How does a small helical protein grip a surface that mixes charged side chains, polar amides, exposed backbone and patches of hydrocarbon? Polar groups give up water when buried and need partners in return, while nonpolar ones need a close fit. That is the problem posed by this site on a DUF1643 domain-containing protein from Actinomycetota.

Target sequence: MAVNQLRLLAVLLNPPRSTSGARTLGAVQRAAAVLGFGDLTIANLFADRTMDVIELNHLDSHSPWPANQSQIATQLSLADGVLAGWGVAGASGAFRCERARRAQWLYTAAAAAGHETIWMVGGEPRHPSRWHQFVADAHGRTPGGSFEERLAHVLVAVPTPAPAAGRTPLPAAVSPRAQLGEKRPTRPVARSL

Starting binder, a 63-residue minibinder: SRLDDAYQRYFAAEQAYYRYWTETGGNRTGEQRRELRRLDSIDDAAYKAYRRAKRAARREGRR

Structure prediction before any mutation:
Amino acid sequence: MAVNQLRLLAVLLNPPRSTSGARTLGAVQRAAAVLGFGDLTIANLFADRTMDVIELNHLDSHSPWPANQSQIATQLSLADGVLAGWGVAGASGAFRCERARRAQWLYTAAAAAGHETIWMVGGEPRHPSRWHQFVADAHGRTPGGSFEERLAHVLVAVPTPAPAAGRTPLPAAVSPRAQLGEKRPTRPVARSL
Amino acid sequence: SRLDDAYQRYFAAEQAYYRYWTETGGNRTGEQRRELRRLDSIDDAAYKAYRRAKRAARREGRR
Repeated sequence: MAVNQLRLLAVLLNPPRSTSGARTLGAVQRAAAVLGFGDLTIANLFADRTMDVIELNHLDSHSPWPANQSQIATQLSLADGVLAGWGVAGASGAFRCERARRAQWLYTAAAAAGHETIWMVGGEPRHPSRWHQFVADAHGRTPGGSFEERLAHVLVAVPTPAPAAGRTPLPAAVSPRAQLGEKRPTRPVARSL
Repeated sequence: SRLDDAYQRYFAAEQAYYRYWTETGGNRTGEQRRELRRLDSIDDAAYKAYRRAKRAARREGRR
């Protein structure tokens, strides 16, 4: 019998790489641990590793987005929780619009897979590379303590946003999973910290 | 499609890297660091193959 089967799917912007990628992965793993997930999977809204503002403004319509959607949907079906971290800042119109479009698809797919809430740092899909700065004392909301302690105070289970195209019926599957009943706790982090 | 297949192999290579990274977290041994570099190299090769497939699909779409 597997001991810890709770899996967090973290959906980021681009695949984390090199030294900055190690910081991103470390932050997300700490969030998973704080939230009580013993397994972590990473997916990304954009498959290309390096995207600057210029590349994003010339977004390639031949991207592998349909195949990426298929992989993300599979990971959503296997996950016990979802964390959104693709970033809130955006400098350009084309990139901002495409990121928003892919994020909206992610919300729709998460709801379809039965995720009633999505974890976000400070209630927005802030990118993990910015979490240390977000919890810093300069923002007036950080008590002393470790990064993990500060992160625990700002991790929020946000209701999964509704599809922009109208009313999607609420999935009955967000109710208890009566068949097994143990892989999707009703409130995985509702416990006091 | 060839692009979809290349993407799937790239995605799998990334997942193998992330899995090993999470399983060995903390104080990695020299052996574990070498294995991470090996998985990273496989992931990089898969990414380059995916980028080649993407460029090929773009050329076909422009014709």

All structures and binding changes here come from a computational model of the interface, and none is measured. Each trial mutates the incumbent, the best design so far, which meets the target with two helices.

Trial 1 makes A57Y and R58K in the binder's second helix, where Ala57 and Arg58 only graze target His62. Would one anticipate weaker binding than with the incumbent?

Prediction: Yes, weaker binding is anticipated. Neither new residue finds a steady partner, and binder Trp21 loses its packing on target Gln29. The added ring seems to buy nothing, though either mutation could be responsible.

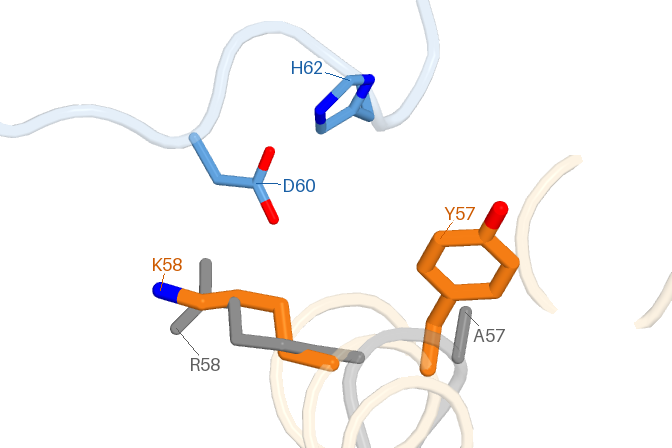
A57Y and R58K near target Asp60 and His62, with old side chains gray, new ones orange and target residues blue. The close-ups each come from a single predicted structure, whose polar contacts are dashed; some don't hold up in repeat predictions, and the text doesn't count them.

Trial 2 makes Q15R in the first helix, where Gln15 hydrogen-bonds to the backbone of target Ile42, a strand residue. Does this give the target a stronger partner?

Prediction: No, a much weaker one. Arg15 merely brushes target Thr41, Gln71 and Gln75, and the backbone bond is gone. Arginine is probably too long to stand in for the neutral amide.

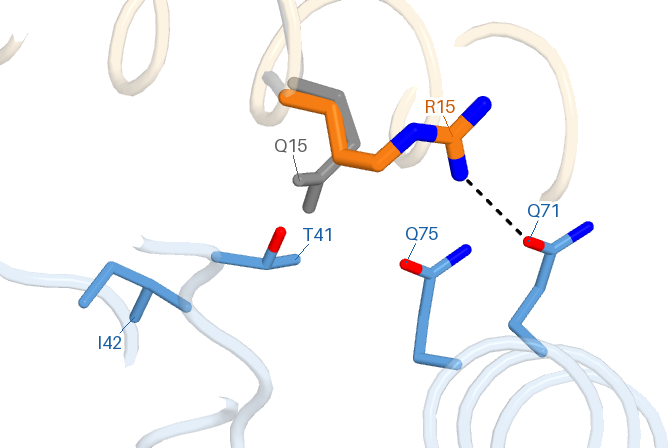
Q15R beside target Thr41, Ile42, Gln71 and Gln75.

Trial 3 makes F11M in the first helix, replacing a ring that rests on target Gln71. How does predicted affinity change?

Prediction: It rises, and this variant becomes the incumbent. Met11 only lightly touches target Ala47 and Gln71, so its own contacts do not explain the gain. A resettling of the helix may: binder Tyr18 gains a hydrogen bond to target Asn44, and binder Trp21 shifts toward target Ala22 and bonds to Gln29, although binder Gln8 loses its bond to target Gln71.

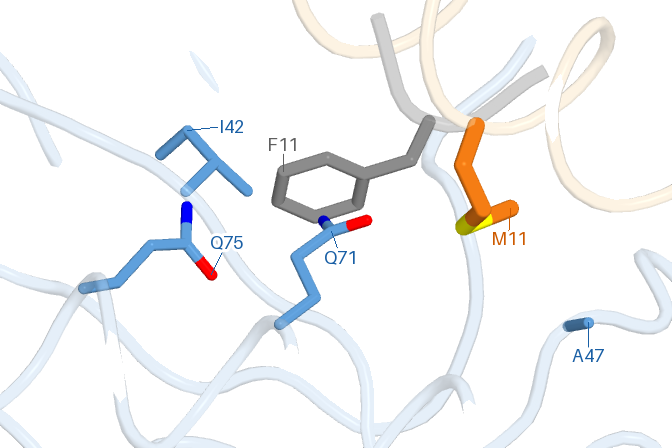
F11M among target Ile42, Ala47, Gln71 and Gln75.

Trial 4 pairs R19E with D44I. Binder Arg19 sits near the like charge of target Arg7, and binder Asp44 forms a salt bridge with target Arg49. How does the variant fare against the incumbent?

Prediction: It fares far worse, and the model cannot place it reliably on the target. Glutamate might relieve one repulsion but create another with target Asp39, while isoleucine cannot form a salt bridge. Either could contribute.

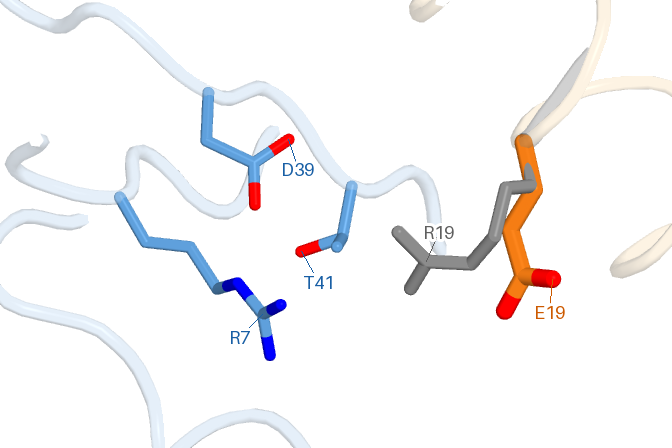
R19E near target Arg7, Asp39 and Thr41, with the variant laid onto the earlier design's pose.

Trial 5 combines Y47R and R58F in the second helix. Tyr47 lies against target Arg49 and hydrogen-bonds to its backbone, while Arg58 skims target His62. What is the impact on binding strength?

Prediction: Binding strength decreases sharply, and no trustworthy bound arrangement emerges. Swapping a well-seated ring for a positive charge beside target Arg49 is a plausible cause, but R58F may share the blame.

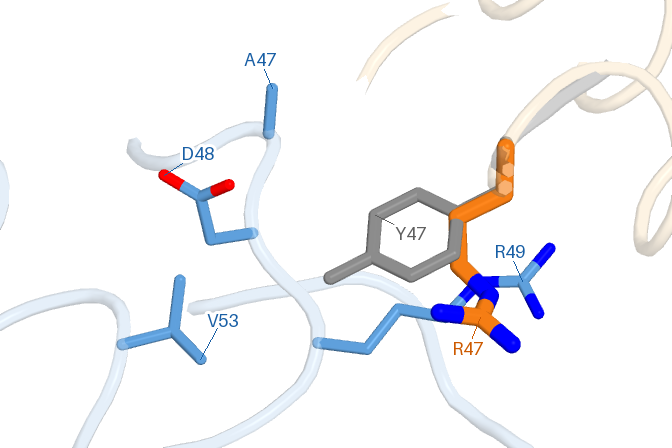
Y47R near target Ala47, Asp48, Arg49 and Val53, with the variant laid onto the earlier design's pose.

Trial 6 makes D43P in the second helix, where Asp43 holds target Arg49 through both a salt bridge and a backbone hydrogen bond. Is binding tightened or loosened?

Prediction: Greatly loosened, by the look of it. Pro43 hardly reaches target Arg49, and new hydrogen bonds from binder Asp40 to target Ser18 and binder Tyr47 to target Asp48 do not compensate. Proline removes the charge and probably distorts the helix too.

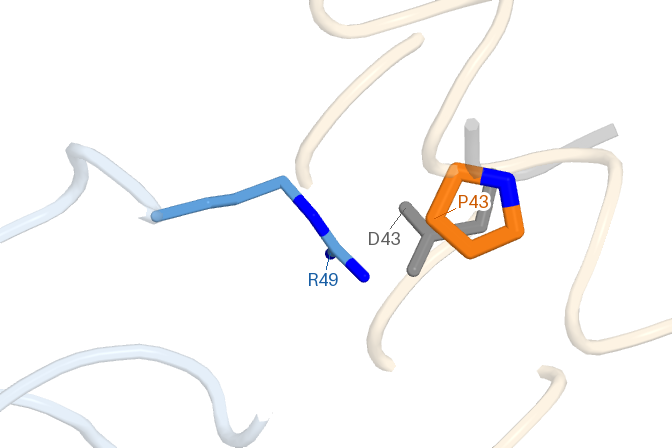
D43P beside target Arg49.

Trial 7 makes M11S and W21N. Binder Met11 grazes target Ala47 and Gln71, while Trp21 covers target Ala22 and Leu25 and bonds to Gln29. Should we expect this variant to bind less well?

Prediction: Yes, weaker binding is expected. Ser11 gains a hydrogen bond to target Gln71, but Asn21 keeps only the Leu25 contact. Two small polar side chains likely bury too little surface.

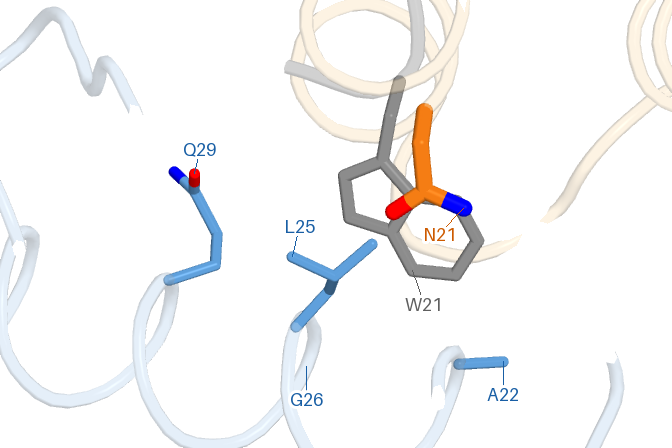
W21N facing target Ala22, Leu25, Gly26 and Gln29.

Trial 8 makes D4M and M11Y in the first helix. Asp4 has no lasting partner, and Met11 sits loosely by target Ala47 and Gln71. Does the target get a stronger partner?

Prediction: Yes, a stronger one, and both mutations are carried forward. Met4 packs against target Pro64 and Tyr11 against target Gln71. Binder Gln8 regains its bond to target Gln71, while binder Gln15 loses one to target Gln75. Fuller packing may explain the gain, but neither mutation is tested alone.

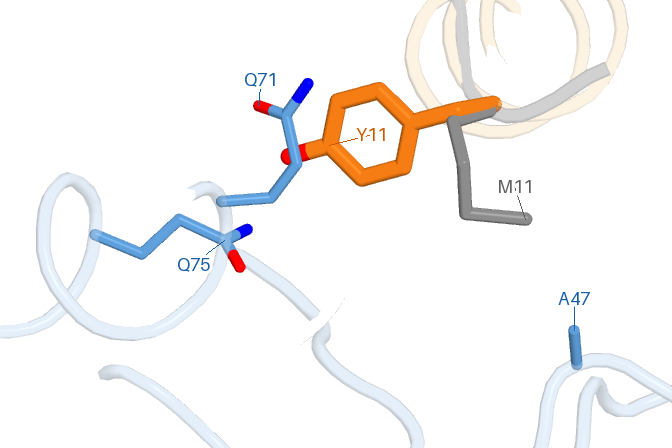
M11Y beside target Ala47, Gln71 and Gln75.

Trial 9 makes D44E, lengthening a binder acid that pairs with target Arg49. What happens to predicted affinity?

Prediction: It holds about steady, and the incumbent stays. Glu44 keeps the salt bridge, and binder Tyr10 adds a hydrogen bond to the same arginine. The flexible target side chain can apparently accommodate either acid.

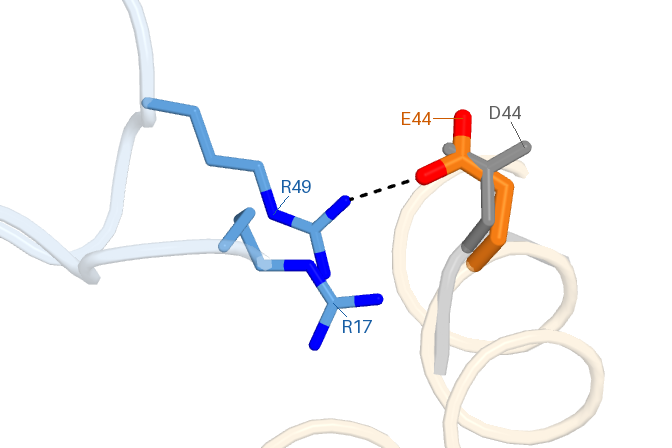
D44E near target Arg17 and Arg49.

Trial 10 makes Y10L and Y11F. Binder Tyr10 rests on target Ala47 and hydrogen-bonds to its backbone, and Tyr11 leans on target Gln71. How does this variant compare with the incumbent?

Prediction: It fares worse. Phe11 preserves the packing, but Leu10 scarcely meets target Ala47 and has no hydroxyl for the bond. Binder Tyr18 and Trp21 also lose their bonds to target Asn44 and Gln29. Losing Tyr10 looks costly, though the two mutations are not separated.

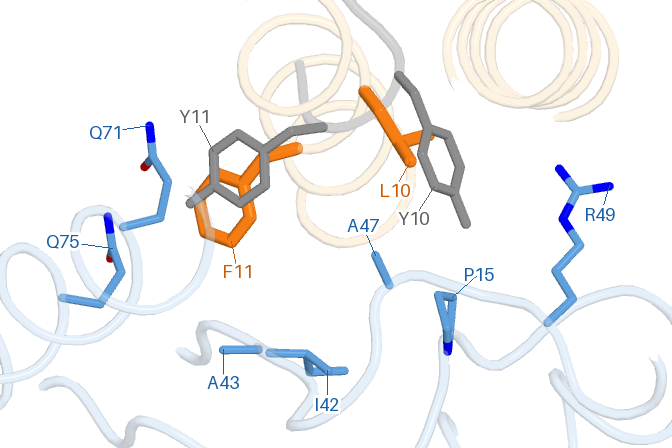
Y10L and Y11F among target residues including Pro15, Ala47, Arg49 and Gln71.

Trial 11 makes L3Y and T22I at opposite ends of the first helix. Leu3 contacts target His62, while Thr22 contacts target Leu40 and bonds through its own backbone to target Gln29. How is binding strength affected?

Prediction: Binding strength increases, and this becomes the incumbent. Tyr3 keeps the packing and adds a hydrogen bond to the backbone of target His62. Ile22 retains both contacts and offers target Leu40 a more hydrophobic neighbor. Either may help, as may a new salt bridge from binder Asp43 to target Arg17, even though binder Met4 and Tyr7 let go of target Pro64 and Asn68, respectively.

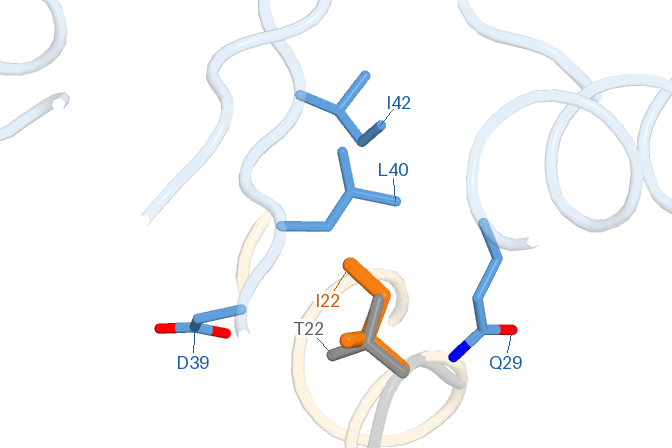
T22I beside target Gln29, Asp39, Leu40 and Ile42.

Trial 12 makes D40Q and R58I in the second helix. Asp40 forms a salt bridge with target Arg17, and Arg58 lies against target His62. Does the grip tighten or loosen?

Prediction: Seemingly neither, so the incumbent remains. Gln40 only brushes target Arg17 and Ser18, and Ile58 moves onto target His58. Either the lost bridge matters little, or the new packing offsets it.

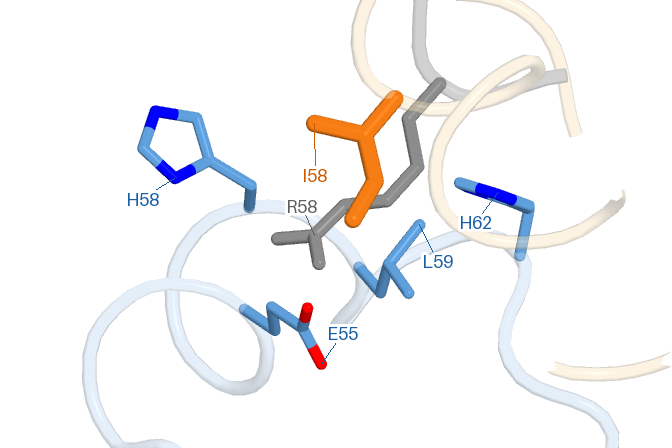
R58I near target Glu55, His58, Leu59 and His62.

Trial 13 makes Y47P and A57G. Binder Tyr47 spans target Asp48 and Arg49 and bonds to the latter's backbone, while the backbone of Ala57 bonds to target His62. Would one anticipate poorer binding?

Prediction: Yes, much poorer binding is anticipated. Pro47 and Gly57 retain only glancing contacts. Binder Tyr50 and Lys54 lose their polar links to target Asp48, and binder Asp43 its bridge to target Arg17. Proline and glycine both destabilize helices, so the damage probably extends beyond the missing ring.

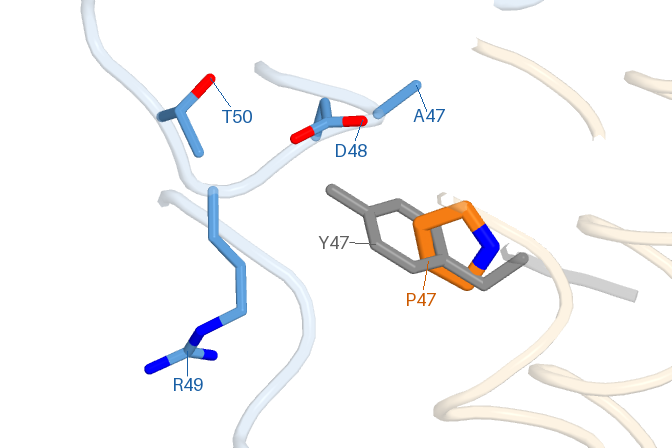
Y47P beside target Ala47, Asp48, Arg49 and Thr50.

Trial 14 makes Y17R and Y50R. Binder Tyr17 lightly touches target Arg17 and Leu25, and binder Tyr50 both packs against and hydrogen-bonds to target Asp48. Is the result a stronger partner?

Prediction: No, a far weaker one. The binder's new Arg17 makes only faint contacts. Arg50 does pair with target Asp48, but binder Lys54 loses that partner, and binder Asp40 and Asp43 both release target Arg17. The added positive charges may compete with existing pairs.

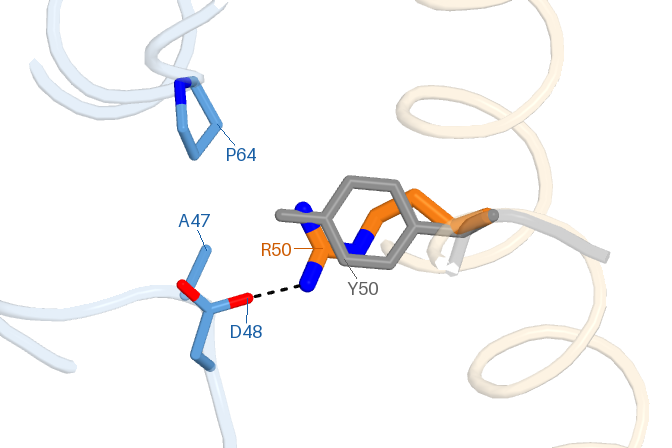
Y50R near target Ala47, Asp48 and Pro64.

Trial 15 makes R51N in the second helix, where Arg51 forms a salt bridge with target Asp48. Which way does predicted affinity move?

Prediction: It stays roughly level, and the mutation is not kept. Asn51 has no stable contact with the target. The bridge may be redundant, since binder Lys54 serves the same aspartate.

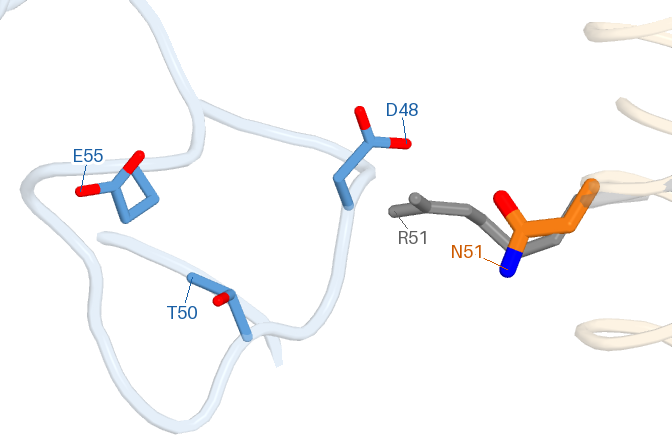
R51N near target Asp48, Thr50 and Glu55.

Trial 16 makes E14Y and W21Y in the first helix. Glu14 rests on target Pro15, and Trp21 on target Ala22 and Leu25. How does the variant fare?

Prediction: It fares worse. Tyr14 extends to target Pro16, and Tyr21 keeps the packing while bonding to the backbone of target Ala22. Farther along the helix, however, binder Tyr3 leaves target His62 and binder Tyr7 leaves target Ala67. Local gains may come at the price of shifting the whole helix.

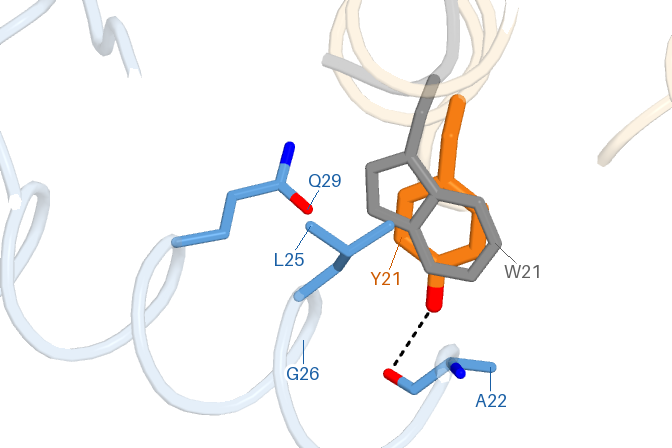
W21Y facing target Ala22, Leu25, Gly26 and Gln29.

The best design is the incumbent from trial 11, which carries L3Y, D4M, F11Y and T22I. It is predicted to bind far better than the start, with a confidently modelled interface.

Final sequence: SRYMDAYQRYYAAEQAYYRYWIETGGNRTGEQRRELRRLDSIDDAAYKAYRRAKRAARREGRR

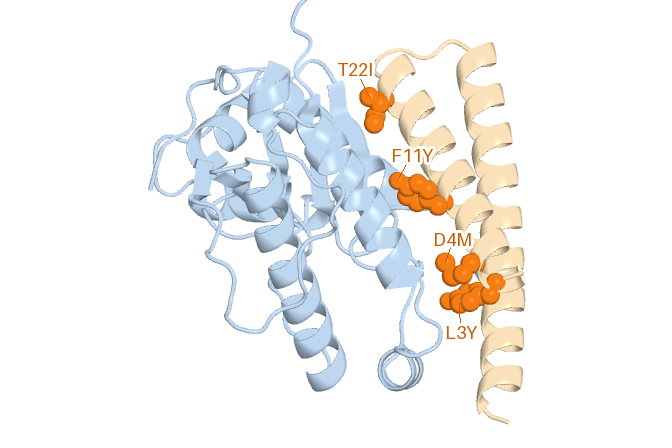
The whole final complex, with the target pale blue, the binder pale orange and side chains that differ from the start shown as orange spheres.

What does this target want? Along the binder's first helix, the predictions favor side chains that reach exposed target backbone: Tyr3 at His62, Tyr10 at Ala47 and Gln15 at Ile42. Around them they favor broad packing, with binder Tyr7 on target Pro64 and Ala67, Tyr11 on Gln71, Tyr18 on Pro16, Leu25 and Ile42, Trp21 on Ala22 and Leu25, and Ile22 on Leu40. Several of these preferences rest on paired mutations, and Tyr7 and Tyr18 are never varied.

On the second helix, they favor Asp43 and either acid at position 44 facing target Arg49, with binder Tyr47, Tyr50 and Lys54 gathered around the target's Asp48 and Arg49 loop. Binder positions 40, 51 and 58 look more forgiving. The predictions disfavor proline within this helix, arginine in place of Gln15 or the interface tyrosines, and any new contact that costs established ones elsewhere.